# Mutating a nanobody against octopus mL53

The target was large ribosomal subunit protein mL53 from octopus: MAVTPVHITKQVIKRLSKVNLRPVKRIAFTFNPFVGDVISLRECLFHLNSRKILGTNPKVTMKVDVKSNLCDPVMEVNYNDDTTTLYKTKNLTSLEIIDNFLQNLDSKAVVEESPILTKKSKKRH

The starting nanobody, numbered sequentially along its chain: QVQLQESGGGLVAAGGSLRLSCAASGNSIRTLDVGWYRQAPGKERELVASIFTNGIIAYADSVKGRFTISRDNAKNTVYLAMASLKPEDTAVYYCAAAPGYGPLSGPKSRGFKVYWGQGTQVTVSS

Modelled complex:
């Protein structure tokens, strides 16, 4: 099944409507902007750097590292808890990237809101 | 269908300044990601500055703090202001443009294409 670019864009916008970047320290985008296989990275760069979304965390750092030659396009998210997620975006749609990013944000938000001493769930598994 | 015309190159002494222009026709620069490349003899083409449709700007480390890219939508022109020029900045400078992403740009297609200008020579004498 083919998902059209218009449908992906509308779904990404919908998913990001409630996003809060508070758990995020930095997002870095590394790519050559003048090759064709970076479309999903460019979409993520555009959507995540909107005024509304950046306003959810004035301290977040957005870094763009443009490359002159062929390179794998990468979006790297560093969180305030010093963990890092790397998206190798070449074969992912922007929707796939954003869905995973939002799952990670939800996980980080729950951990930050819970007192450390209470522990979230049983770890035994 | 997008045509790019560079201008502003020339010979300048080290420490001097130049401003390059990239005039676009056939499409609005508001819908384009635009970059400046340079190529010195015997070297690979290097991307030194870019400006994206959403206004984000990126520079290569070698020019950061000395070069400034900007956009004038009314003149449909992108500029590269170069200050504190060094002999190693000597190169042919090329403007490149590609369709940028944005909700108002419509659906992206597999017809992605990079448009290039003809280049303008910058020579920095020591």

All structures and outcomes here were predicted by a model, and none has been tested experimentally.

## 1. I56M/V114P

With I56M/V114P, predicted binding was far weaker. In the parent, the starting nanobody, CDR2's Ile56 lay against target Leu45, Asn49 and Val64, while CDR3's Val114 touched target Phe34. The mutant had no reliable pose. Proline may have distorted the backbone, but neither mutation was tested alone.

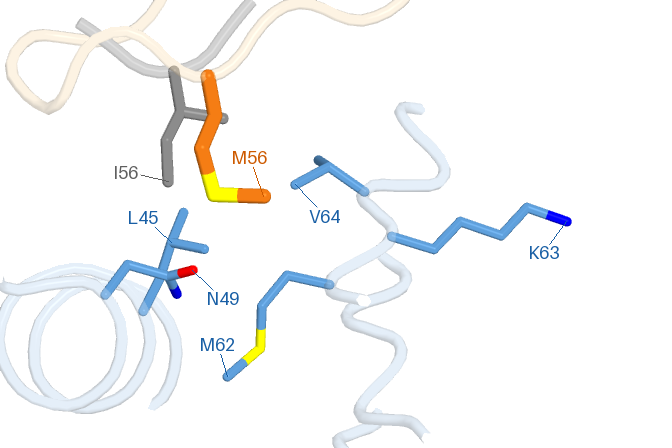
I56M near target Leu45, Asn49 and Val64, with the old side chain gray, the new one orange and target residues blue. Only one of the repeated predictions is pictured each time, with dashes for its possible hydrogen bonds; the text goes by what most predictions agree on, which may be fewer bonds.

## 2. A98S/P99A

A98S/P99A ranked far worse. In CDR3, Ala98 had touched target Phe34, and Pro99's backbone had hydrogen-bonded to target Arg42. No convincing complex emerged. Alanine can make the same backbone bond, so proline's rigidity may have mattered.

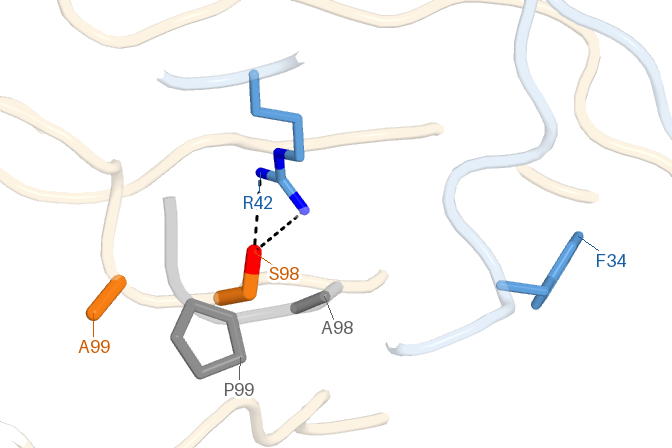
A98S/P99A beside target Phe34 and Arg42.

## 3. D33N/V34T

Computed binding dropped sharply with D33N/V34T in CDR1. Asp33 had formed a salt bridge with target Arg42, while Val34 only grazed target Phe34. Asparagine keeps aspartate's shape without its charge, a plausible reason the model could not place this mutant confidently.

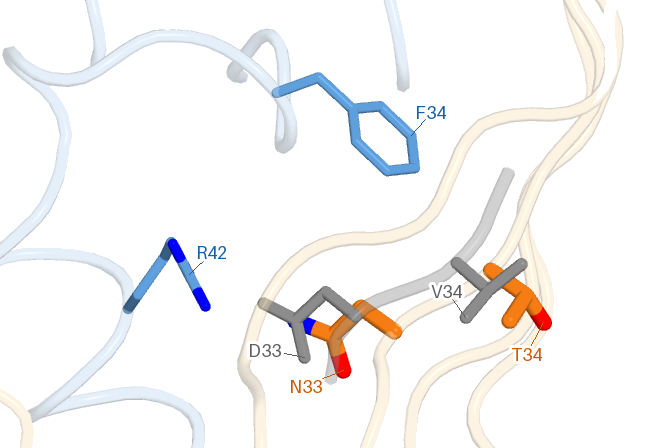
D33N/V34T with target Phe34 and Arg42.

## 4. Y101V/F112I

The CDR3 pair Y101V/F112I ranked worse. Tyr101 had hydrogen-bonded to target Thr9 and His47 and rested against Arg42, Glu43, Phe46 and His47. Valine, short and nonpolar, lost both bonds and all contact with His47. Ile112 touched target Arg42 instead of Phe112's partners Phe34, Val35 and Gly36. Either loss could have contributed.

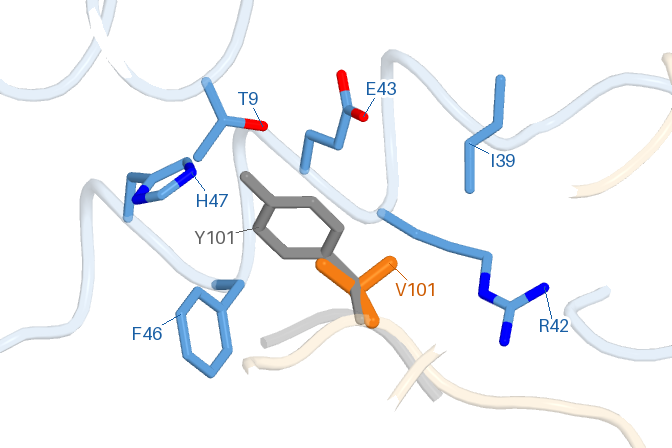
Y101V among target Thr9, Arg42, Glu43, Phe46 and His47.

## 5. F52Y/T53N

F52Y/T53N in CDR2 made predicted binding much weaker. Phe52 had sat against target Phe31, Pro33, Val64 and Val66, while Thr53 only brushed target Phe46. The mutant's placement was uncertain, but that nonpolar patch might poorly accommodate tyrosine's hydroxyl.

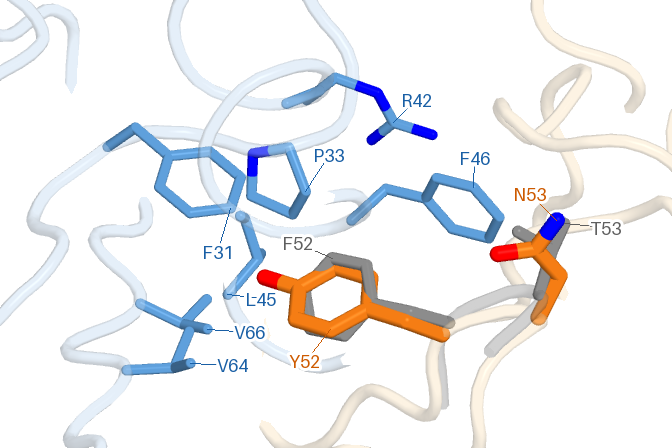
F52Y/T53N near target Phe31, Pro33, Phe46, Val64 and Val66.

## 6. A98R/K108E

A98R/K108E in CDR3 ranked better and became the parent. Arg98 kept alanine's contact with target Phe34 and reached the backbone of Pro33 and Val35 with hydrogen bonds, which probably offset lying near the positive target Arg42. Neither Lys108 nor Glu108 made a consistent contact.

Nearby, binder Ser109 gained a backbone hydrogen bond to target Arg42, and binder Arg110 touched target Ile39 and formed a salt bridge with Glu43. Binder Phe112 let go of target Phe34 and Val35.

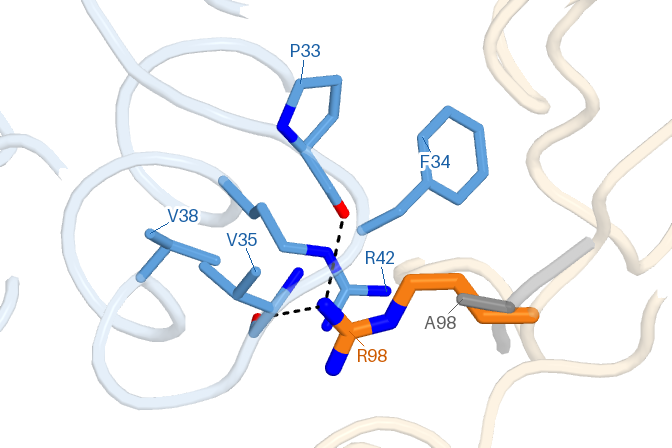
A98R beside target Pro33, Phe34, Val35 and Arg42.

## 7. I56R/F112R

After I56R/F112R, computed binding went far down. Arg56 hydrogen-bonded to target Asn49 and reached Met62, but lost isoleucine's contact with Leu45. Arg112 touched target Gly36, as phenylalanine had. Putting charges at two hydrophobic positions may have cost more than the new bond returned.

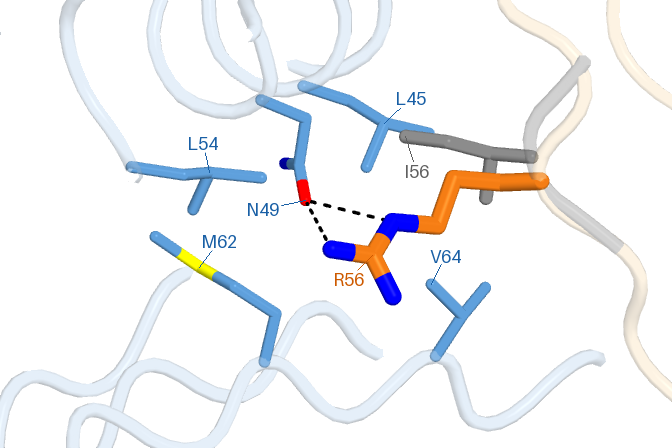
I56R near target Leu45, Asn49 and Met62.

## 8. T53G/R110L

Predicted binding was much weaker for T53G/R110L. Gly53 lost threonine's faint contact with target Phe46. Leu110 still touched target Ile39 and Glu43, but gave up Pro5 and could not form arginine's salt bridge to Glu43. The lost charge pair or a looser CDR2 could be responsible.

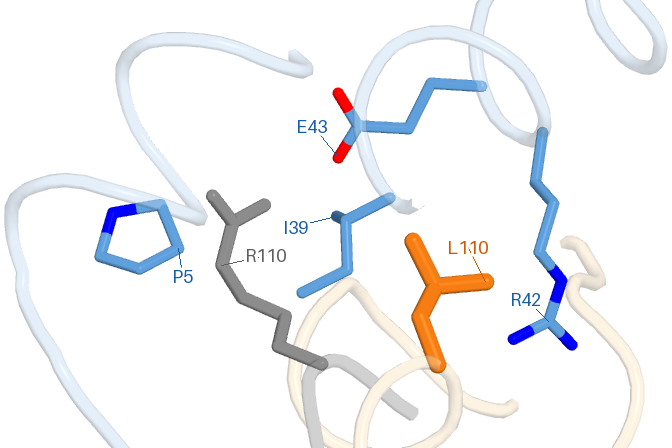
R110L with target Pro5, Ile39 and Glu43.

## 9. I56V/R98K

I56V/R98K ranked far below the parent. With no trustworthy pose, only the old contacts offered clues. Ile56 had touched target Leu45 and Asn49, and Arg98 had bonded to the backbone of target Pro33 and Val35. Lysine keeps the charge, but its single amine may not bridge both sites as arginine's broader tip did.

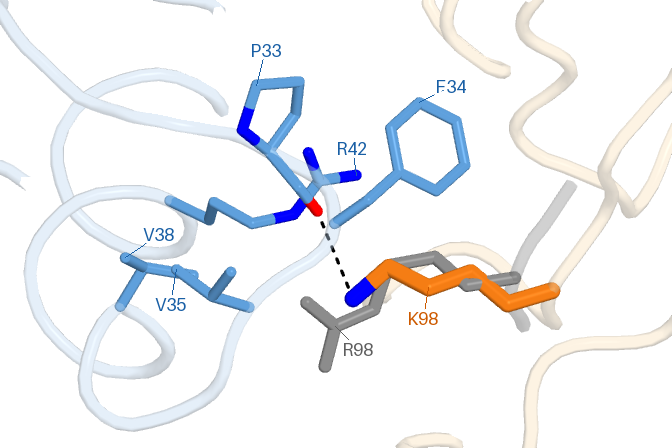
R98K near target Pro33, Phe34, Val35 and Arg42.

## 10. G100Q/P103M

With G100Q/P103M in CDR3, computed binding fell steeply. Gly100 had skimmed target Arg42. Gln100 reached target Phe46, while Met103 lost proline's contact there.

Replacing glycine and proline probably reshaped the loop. Binder Tyr101 and Ser109 lost their bonds to target Thr9 and Arg42, and binder Arg110 left target Ile39. Binder Gly111 and Phe112 took over at Arg42 and Ile39, apparently without compensating.

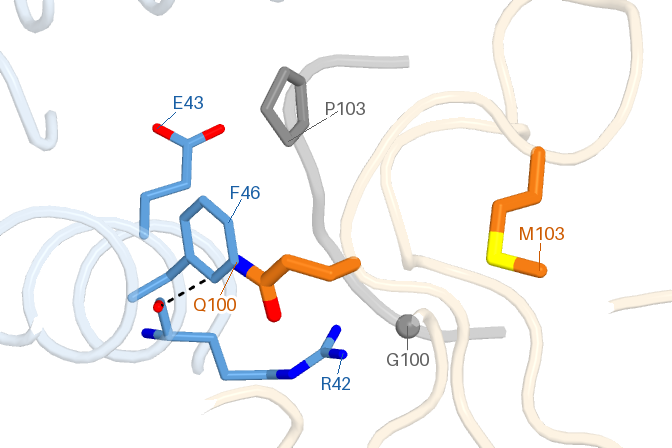
G100Q/P103M beside target Arg42, Glu43 and Phe46.

## 11. I56T/P103A

I56T/P103A also ranked much worse. Where isoleucine had leaned on target Leu45 and Asn49, the smaller, polar Thr56 only skirted Asn49 and Val64. Ala103 lost proline's contact with target Phe46. Both changes thinned the packing, the likely cause.

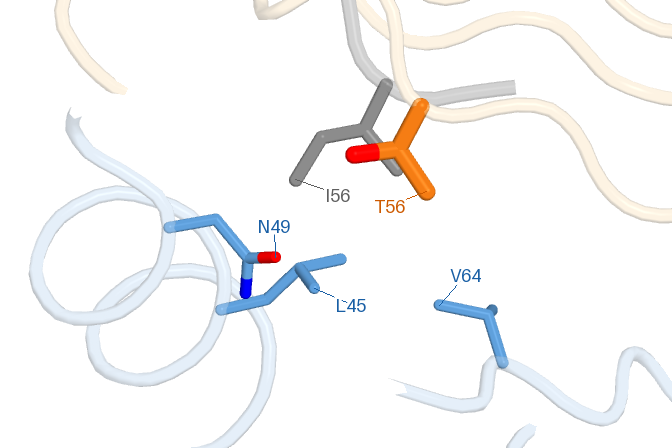
I56T near target Leu45, Asn49 and Val64.

## 12. D33M/Y101K

D33M/Y101K left predicted binding far weaker, with no dependable pose. Methionine could not replace Asp33's salt bridge to target Arg42. Lysine lacked the ring and hydroxyl that Tyr101 had used against target Thr9, Glu43, Phe46 and His47. Both changes also made the nanobody more positive near Arg42, possibly adding repulsion.

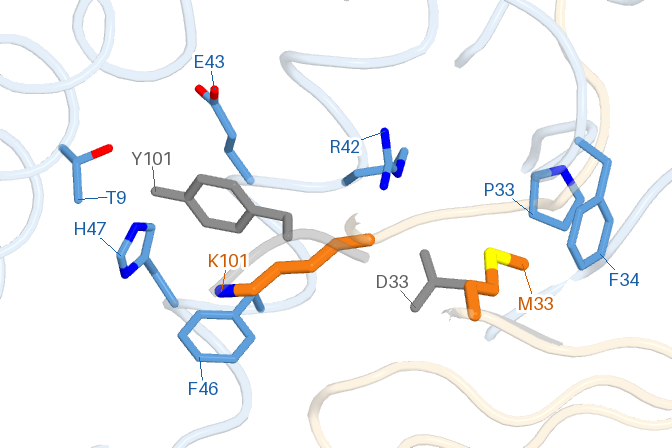
D33M/Y101K laid onto the parent's pose, with target Thr9, Arg42, Glu43, Phe46 and His47.

## 13. I56V/F112W

Computed binding was essentially unchanged by I56V/F112W, and the parent was kept. Val56 held target Asn49 but lost Leu45, while Trp112 touched target Gly36 as phenylalanine had. Valine's acceptance here points toward R98K as the problem in step 9, unless tryptophan masked a loss.

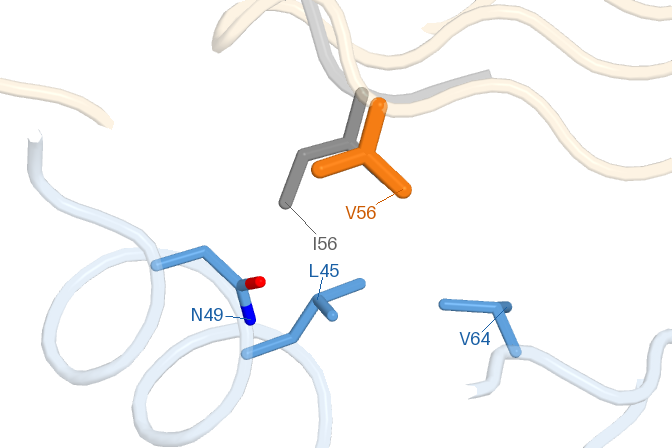
I56V beside target Leu45, Asn49 and Val64.

## 14. R98H/P99Y

R98H/P99Y ranked far worse. The model found no settled complex. Histidine was probably too short for Arg98's bonds to the backbone of target Pro33 and Val35, and tyrosine removed Pro99's constraint where the loop bonded to target Arg42.

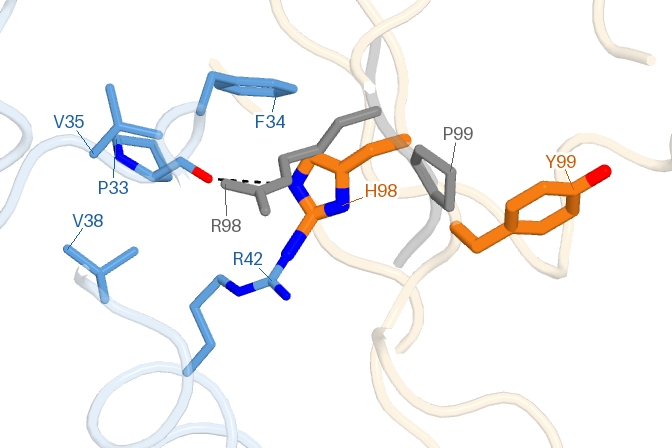
R98H/P99Y with target Pro33, Phe34, Val35 and Arg42.

## 15. A58G/G102H

A58G/G102H gave stronger predicted binding and was carried forward. In CDR2, Ala58 had pressed on target Val64 and Val66. Gly58 touched them only lightly, but neighboring binder Tyr59 gained backbone-to-backbone hydrogen bonds with both. Removing the methyl may have let CDR2 pair with this target strand.

His102 in CDR3 lost glycine's faint contact with target Phe46, leaving its role unclear. The gain came despite binder Asp61 approaching the like-charged target Asp65, and binder Ser109 and Arg110 losing the contacts gained in step 6.

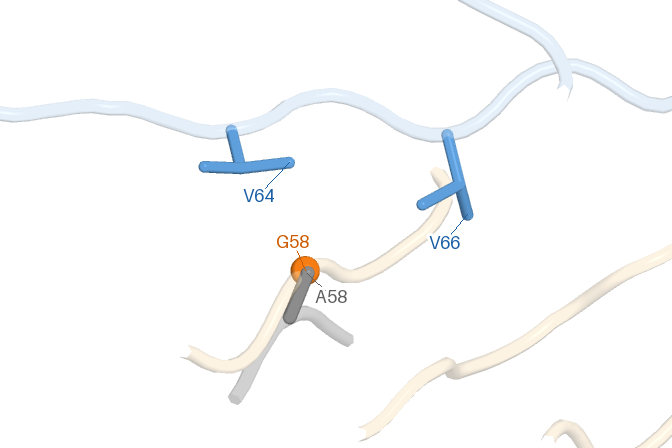
A58G against target Val64 and Val66.

## 16. G58Y/F112W

Computed binding went down sharply with G58Y/F112W. No credible pose remained. Phe112 had been touching target Val35 and Gly36, and tryptophan was tolerated there in step 13, on an earlier parent. Tyr58 was therefore the likelier cause, its ring perhaps crowding target Val64 and Val66.

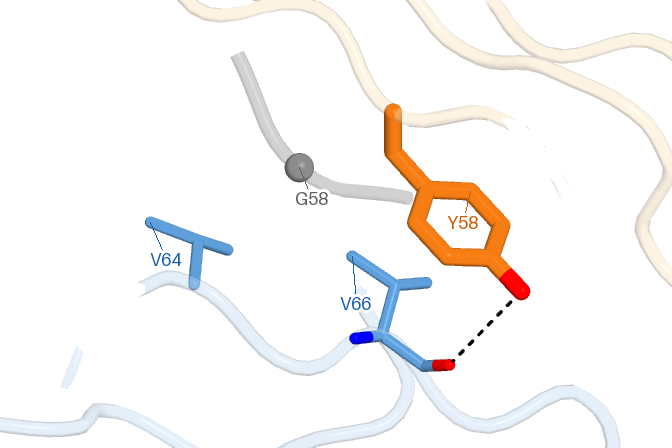
G58Y beside target Val64 and Val66.

## 17. I56L/I57L

I56L/I57L ranked better and replaced the parent. Ile56 had by now touched only target Asn49, whereas Leu56 also reached Leu45. Leucine branches farther from the backbone, which may have improved the fit. Leu57, like isoleucine, just brushed target Val64, though a contribution from it could not be excluded.

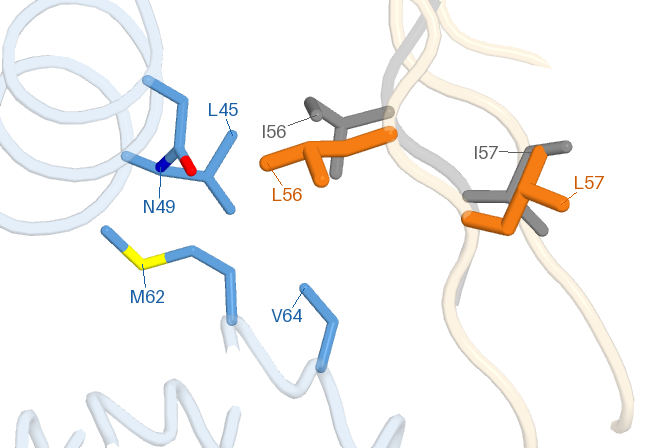
I56L/I57L near target Leu45, Asn49, Met62 and Val64.

## What the predictions favor

The best design carried I56L/I57L/A58G/A98R/G102H/K108E and ranked far better than the start, with a confidently modelled interface: QVQLQESGGGLVAAGGSLRLSCAASGNSIRTLDVGWYRQAPGKERELVASIFTNGLLGYADSVKGRFTISRDNAKNTVYLAMASLKPEDTAVYYCAARPGYHPLSGPESRGFKVYWGQGTQVTVSS

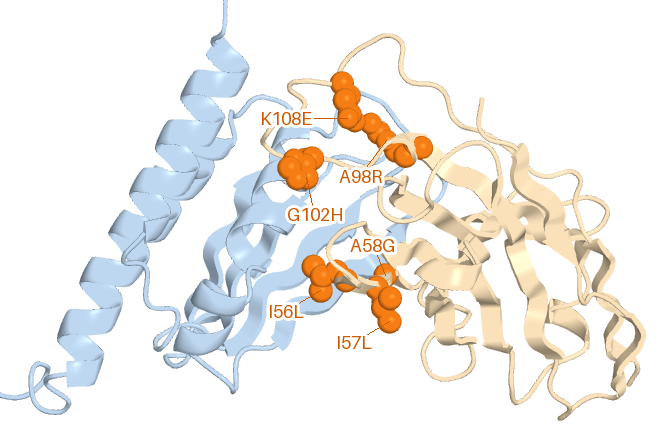
The whole complex, with the target pale blue, the nanobody pale orange and side chains that differ from the start as orange spheres.

Since mutations came in pairs, preferences at single positions remain inferences.

Around target Pro33 and Phe34, the predictions favor hydrophobic cover from binder Tyr37, Leu47, Phe52, Phe112 and Val114, plus an arginine at 98 that reaches the target backbone. Target Arg42 suits acidic partners: binder Asp33 and, in the best design, Glu108. Binder Pro99 adds a backbone bond to it.

Along the target helix, the predictions favor an aliphatic residue at binder position 56 for Leu45 and Asn49, and binder Tyr101 and Pro103 for Phe46 and His47. At the target strand, they favor glycine at binder position 58, with Tyr59 pairing its backbone with Val64 and Val66. Binder Lys64 also formed a salt bridge with target Asp65.

The changes to avoid, judging by the pairs that ranked worse, are neutralizing binder Asp33, shortening Arg98, replacing Pro99, Tyr101 or Pro103, adding polarity at 52 or 56, and adding bulk at 58.